# Substitutions in a nanobody against a nuclear transport factor 2 family protein

An aspartate on a strand marked the binding site, offering hydrogen bonds beside a hydrophobic patch. The target was a nuclear transport factor 2 family protein from Bacillota, and the binder was a 125-residue nanobody, numbered sequentially rather than by an antibody scheme.

Target sequence: MGRTTQQYKAIEKVIEDYVTGTNGDVDLLKEKVFLPTALINGSPIAELYEIVKERGETHSTGCIDWADIQNGVASLRVLIEDWHGQDYVEYLQLLKENGRWTIISKAFDSYVDTFVI

Starting nanobody: EVQLVESGGGLVQPGGSLRLSCAASGFHFFFFLMSWVRQAPGKGLEWVATISPSGGYKYYVDSVKGRFTISRDNAKKSLYLQMNSLRAEDTAVYYCARSWNEIRDFSDLNYLDHRGQGTLVTVSS

All structures and binding outcomes here came from computation, and none was measured.

Initially, the nanobody's CDR1 covered target I40, I51 and F108, its CDR2 hydrogen-bonded to the aspartate, D109, and its CDR3 reached target R55 and G85. Each step modified the parent, meaning the best design so far, and only variants ranked above it were carried forward.

## 1. Positions 56 and 106

G to E at position 56 (CDR2) was combined with F to Y at position 106 (CDR3). G56 had grazed target D109, while F106 had no steady contact. Predicted affinity following these substitutions decreased sharply relative to the parent. The variant could not be placed reliably. Repulsion between the glutamate and D109 was plausible, but neither substitution was tested alone.

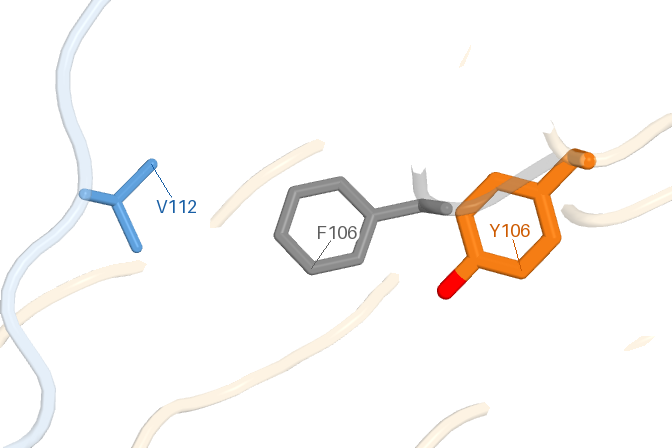
F to Y at position 106 near target V112, laid onto the parent's pose, with the old side chain gray, the new one orange and the target blue. Here and below, any dashes link polar atoms that lie close in one sampled model; some don't hold up in repeat predictions, and the text doesn't count them.

## 2. Position 30

F to A at position 30 removed a CDR1 ring that lay against target I40, N41, E47 and F108. The change badly hurt predicted binding. No dependable pose emerged, suggesting that a methyl group covered too little of the hydrophobic patch.

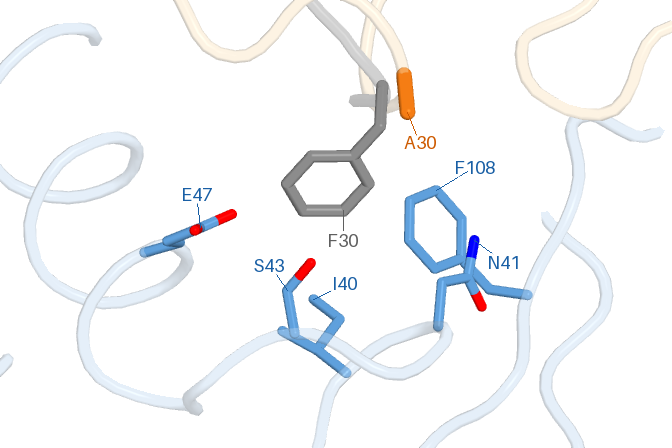
F to A at position 30, with target I40, N41, S43, E47 and F108.

## 3. Position 55

G to L at position 55 replaced a CDR2 glycine in slight contact with target D109. Applied to this binder, it was predicted to be strongly detrimental. The binding geometry became uncertain. The turn may have lacked room for leucine, or required a backbone conformation that favors glycine.

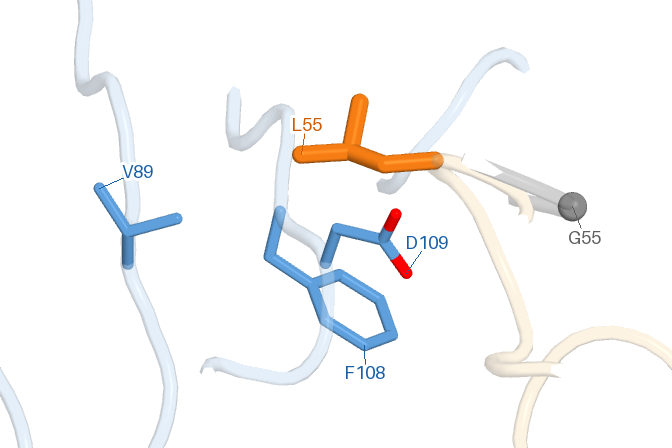
G to L at position 55, laid onto the parent's pose, with target V89, F108 and D109.

## 4. Position 31

V replaced a CDR1 ring nestled among target I40, I51, W83 and F108. For modelled binding, this substitution, F to V at position 31, was harmful. The complex was not confidently predicted, but valine was probably too short to bridge those nonpolar side chains.

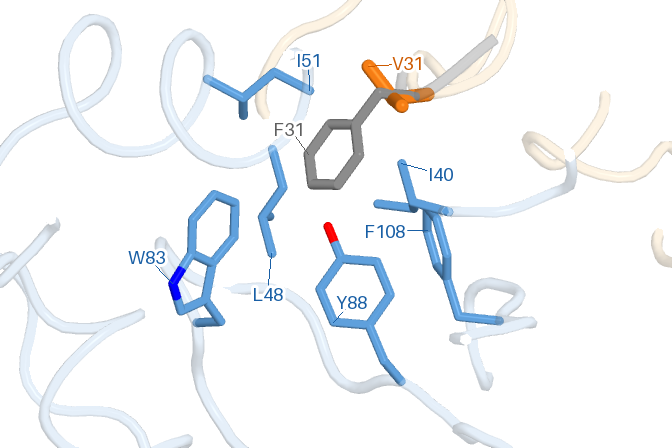
F to V at position 31, with target I40, L48, I51, W83, Y88 and F108.

## 5. Positions 30 and 54

F to I at position 30 accompanied S to G at position 54. F30 had contacted target I40, N41, E47 and F108, while S54 in CDR2 hydrogen-bonded to target D109 through both side chain and backbone. Predicted affinity increased over the parent, and both substitutions were carried forward.

I30 rested on target I40, G54 kept the backbone bond, and binder G56 formed another to D109. Binder F31 gained target E47 and L48 but left W83, and binder L33 left target Q86. Isoleucine perhaps retained the bulk that alanine lacked, and glycine may have let the turn close around the carboxylate, though their contributions were not separated.

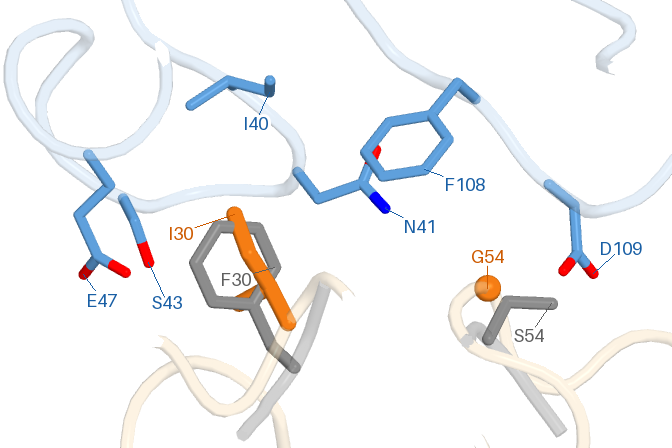
F to I at position 30 and S to G at position 54, with target I40, E47, F108 and D109.

## 6. Positions 57 and 101

Y to G at position 57 (CDR2) came with N to T at position 101 (CDR3). Y57 had leaned on target S110 and V112, and N101 had hydrogen-bonded to target Q86, Y88 and S110. The change helped predicted binding, and the variant became the parent.

G57 only brushed target D109, as T101 did target H84 and Q86. However, binder E102 and I103 now met target G85 and F115, respectively, and binder F106 formed a backbone hydrogen bond with target V116. A resettled CDR3 may have outweighed the lost contacts, but neither substitution could be credited alone.

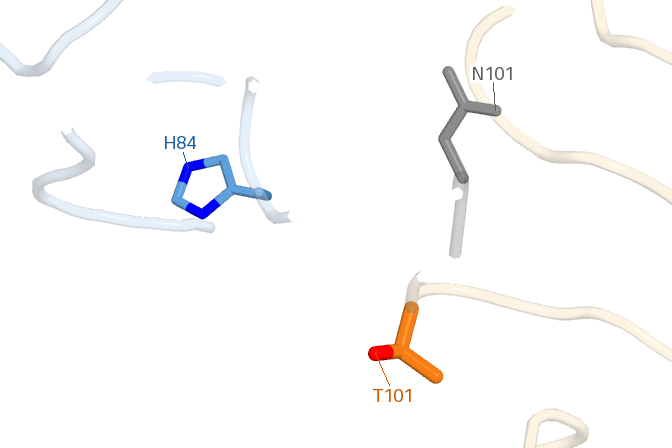
N to T at position 101 near target H84, with the old binder laid onto the new pose.

## 7. Positions 31 and 103

F to L at position 31 was paired with I to T at position 103 (CDR3). F31 had sat among target I40, E47, L48, I51 and F108, and I103 against target F115. Applied together, they were predicted to be highly detrimental to binding. No reliable pose remained. Both reduced nonpolar surface, so this step alone could not assign the loss.

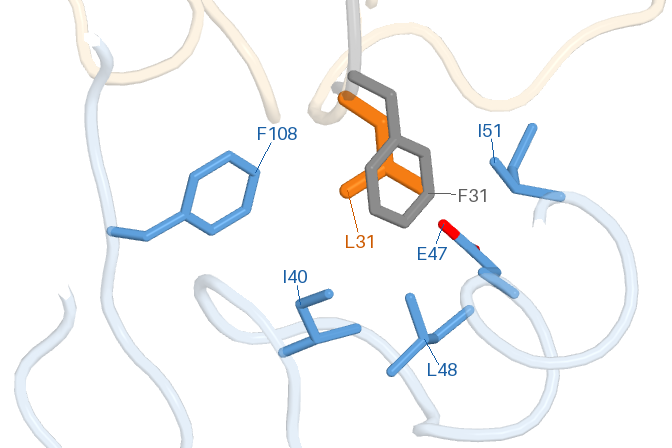
F to L at position 31, with target I40, E47, L48, I51 and F108.

## 8. Position 31

F to L at position 31 was next made alone, replacing the same ring between the target's helix and F108. For computed binding, it was very harmful, again leaving the pose unresolved. It was therefore sufficient for a loss like that in step 7. Together with valine, leucine suggested that this pocket needed the reach and flat face of an aromatic ring.

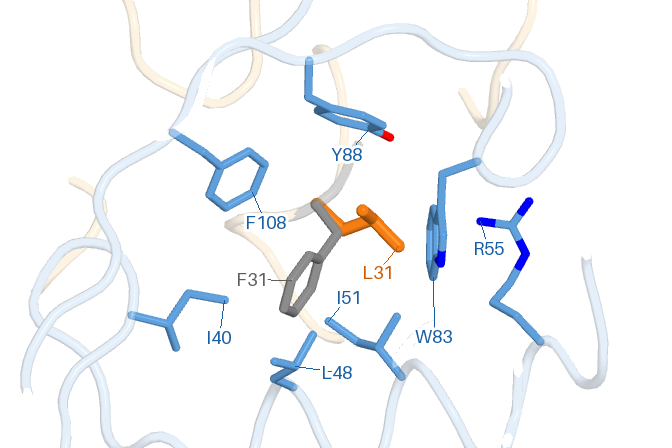
F to L at position 31, with target I40, L48, I51, R55, W83, Y88 and F108.

## 9. Position 32

F to H at position 32 altered a CDR1 ring touching target I51. Predicted affinity was roughly maintained, and the parent was kept. H32 made no steady contact, and binder L33, Y59 and I103 lost target F115. Binder P53 gained target S110, and binder F106 gained target V112. The original contact with I51 appeared dispensable.

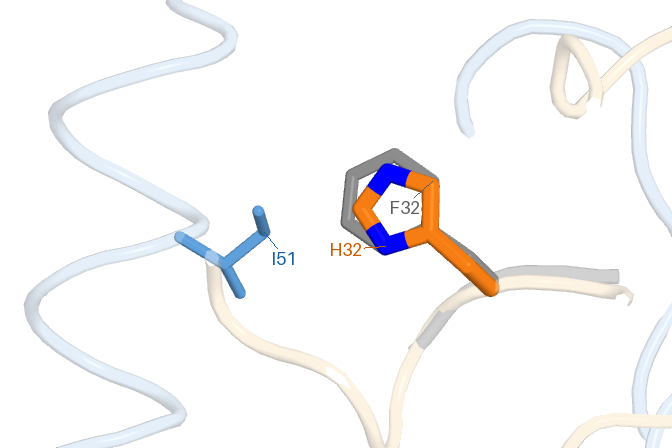
F to H at position 32, beside target I51.

## 10. Position 103

I to P at position 103 replaced a CDR3 side chain resting on target F115. The change helped modelled binding and was retained.

P103 had no lasting target contact. Binder H28 gained packing against target E47, and binder W100 against target I51, while binder F32, L33 and W47 lost target I51, F115 and I117, respectively. Proline restricts the backbone and may have steadied CDR3, although the contacts alone did not explain the gain.

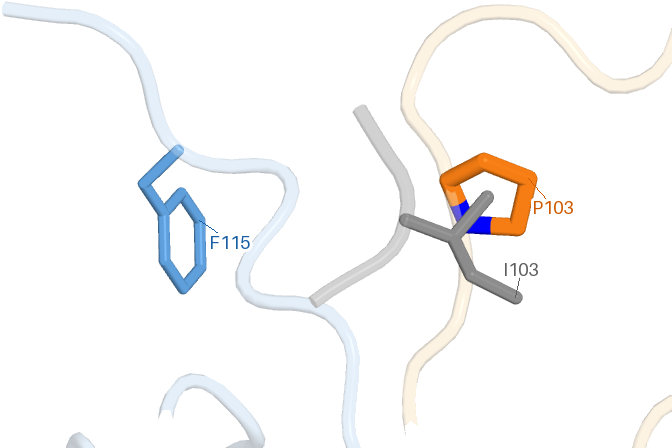
I to P at position 103, beside target F115.

## 11. Position 100

W to Q at position 100 removed a CDR3 indole lying against target I51 and R55. Applied to this binder, it was predicted to be about neutral, so tryptophan stayed. Q100 kept the R55 contact without I51, and binder H28 lost its packing against target E47. Glutamine was apparently long enough to do much of the indole's work in this parent.

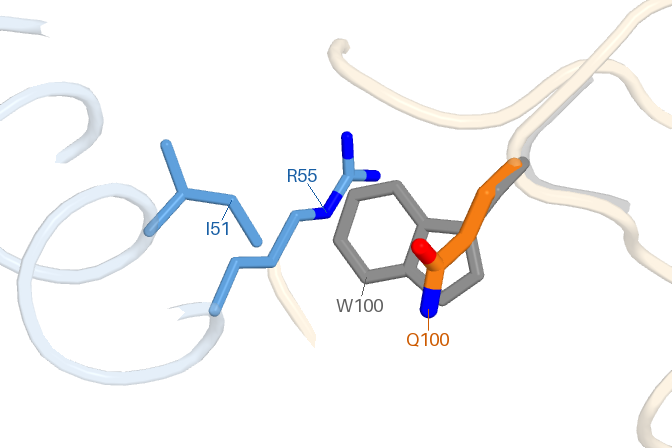
W to Q at position 100, with target I51 and R55.

## 12. Position 32

F to Y at position 32 added a hydroxyl to a ring that by now had no steady target contact. For predicted binding, this was beneficial, and the variant became the parent.

Y32 only skimmed target I51, E54 and R55. Binder I30, P53 and W100 gained target E47, S110 and W83, respectively, while binder H28 lost its packing against E47. Tyrosine, longer than phenylalanine or histidine, may have suited the charged edge of the helix, or acted indirectly through its neighbors.

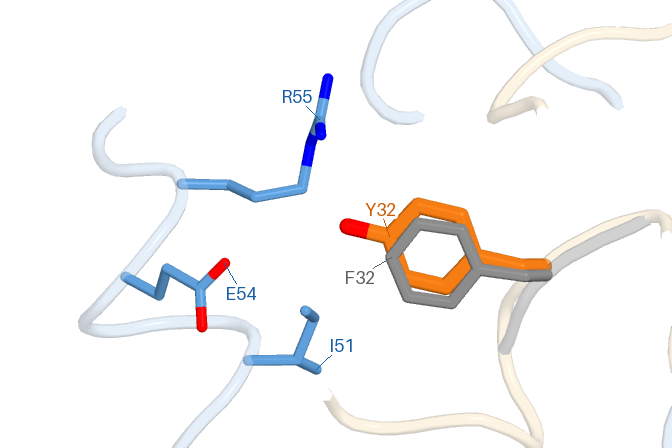
F to Y at position 32, with target I51, E54 and R55.

## 13. Positions 52 and 54

S to N at position 52 and G to D at position 54 changed CDR2 residues that hydrogen-bonded to target D109, through side chain and backbone respectively. Against the parent, predicted affinity decreased steeply, and no trustworthy pose was found. The new carboxylate may have repelled D109, or asparagine may have crowded the turn.

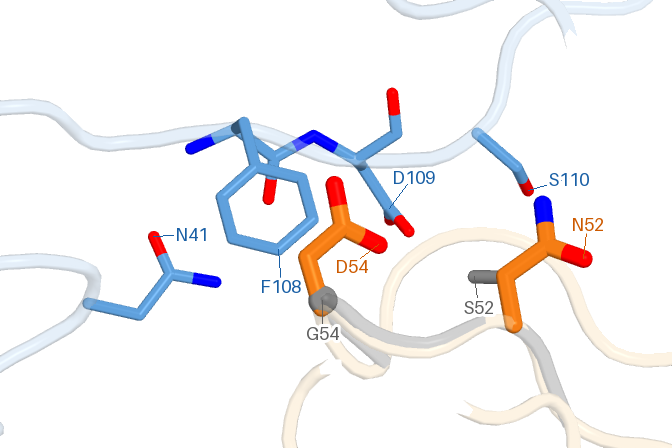
S to N at position 52 and G to D at position 54, laid onto the parent's pose, with target N41, F108, D109 and S110.

## 14. Position 53

P to W at position 53 enlarged a CDR2 residue that touched target S110. The change hurt predicted binding.

W53 nevertheless contacted target Q86, Y88, F108 and S110, and its backbone bonded to D109. Binder H28 and E102 gained hydrogen bonds to target E50 and S110, while binder I30 and T101 lost target E47 and G85. The contacts did not explain the decline, and proline's hold on the turn may have mattered more.

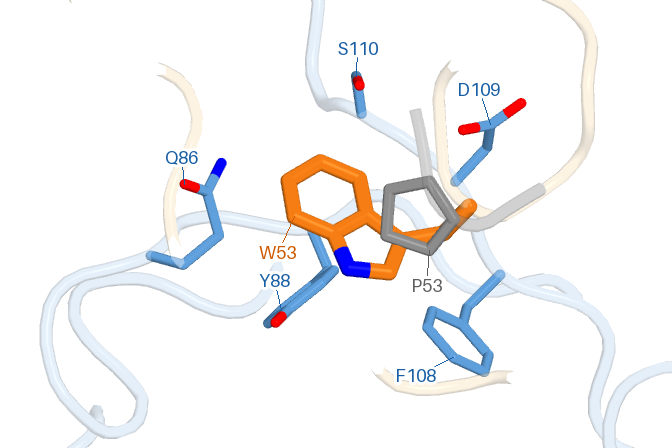
P to W at position 53, with target Q86, Y88, F108, D109 and S110.

## 15. Position 100

W to S at position 100 removed an indole that now contacted target I51, R55, W83 and H84 and hydrogen-bonded to the H84 backbone. Applied to this parent, it was predicted to be detrimental. S100 scarcely reached target R55 and Q86. Serine probably lacked the length that glutamine had preserved, although glutamine was tested in a parent where the indole was less engaged.

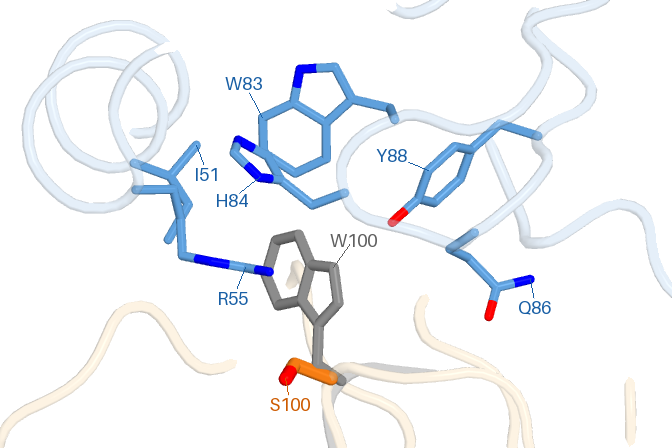
W to S at position 100, with target I51, R55, W83, H84, Q86 and Y88.

## 16. Position 101

T to A at position 101 trimmed a CDR3 residue lying against target G85. For computed binding, it was largely inconsequential, and threonine remained. A101 made only glancing contact with target G85 and Q86, suggesting that threonine's extra atoms contributed little.

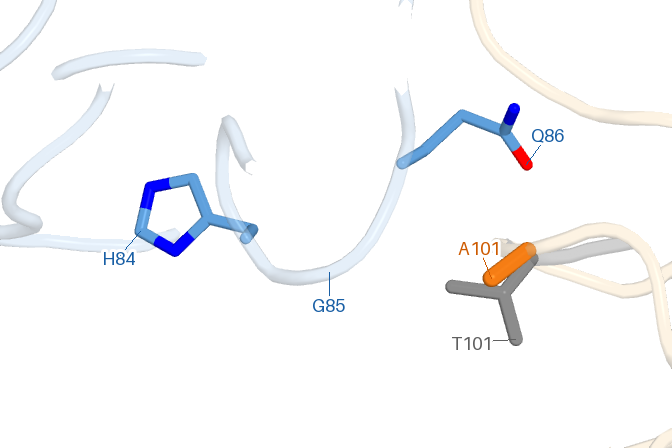
T to A at position 101, with target H84, G85 and Q86.

## 17. Position 102

E to M at position 102 removed the charge from a CDR3 residue whose backbone hydrogen-bonded to target Q86. Predicted affinity was essentially maintained, and the parent stood. M102 kept that bond and added contact with target V112, so the backbone probably mattered more here than the side chain.

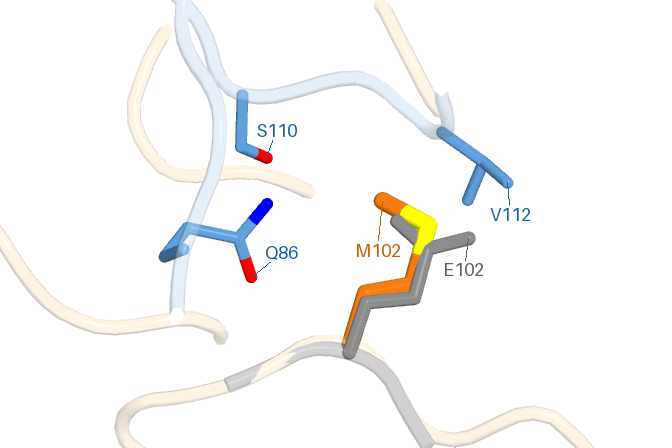
E to M at position 102, with target Q86, S110 and V112.

## The final design and the target's preferences

The best design came from step 12 and was predicted to bind far better than the start, with a confidently modelled interface. It carried I30, Y32, G54, G57, T101 and P103.

Final nanobody: EVQLVESGGGLVQPGGSLRLSCAASGFHFIFYLMSWVRQAPGKGLEWVATISPGGGGKYYVDSVKGRFTISRDNAKKSLYLQMNSLRAEDTAVYYCARSWTEPRDFSDLNYLDHRGQGTLVTVSS

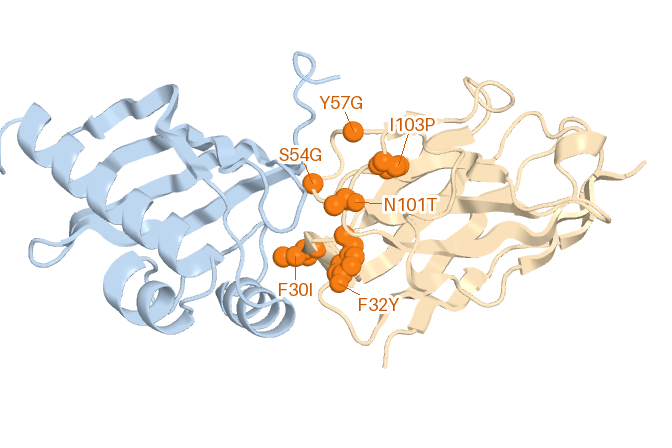
The final complex, with the target pale blue, the binder pale orange and side chains differing from the start as orange spheres.

In CDR1, the predictions favored phenylalanine at position 31, seated among target I40, L48, I51 and F108. It was flanked by a substantial hydrophobic residue at 30 and tyrosine at 32. Binder H28 hydrogen-bonded to target E47 but was never varied.

In CDR2, they favored a compact turn around target D109, with hydrogen bonds from the S52 side chain and the G54 and G56 backbones, supported by P53 and G55. In CDR3, they favored a long side chain at 100, where tryptophan spanned target I51, R55, W83 and H84, and proline at 103. Positions 101 and 102 appeared more tolerant.

The predictions argued against alanine at 30, aliphatic replacements at 31, bulk at 53 or 55 and serine at 100. On the evidence of paired substitutions only, they also disfavored acidic side chains beside target D109.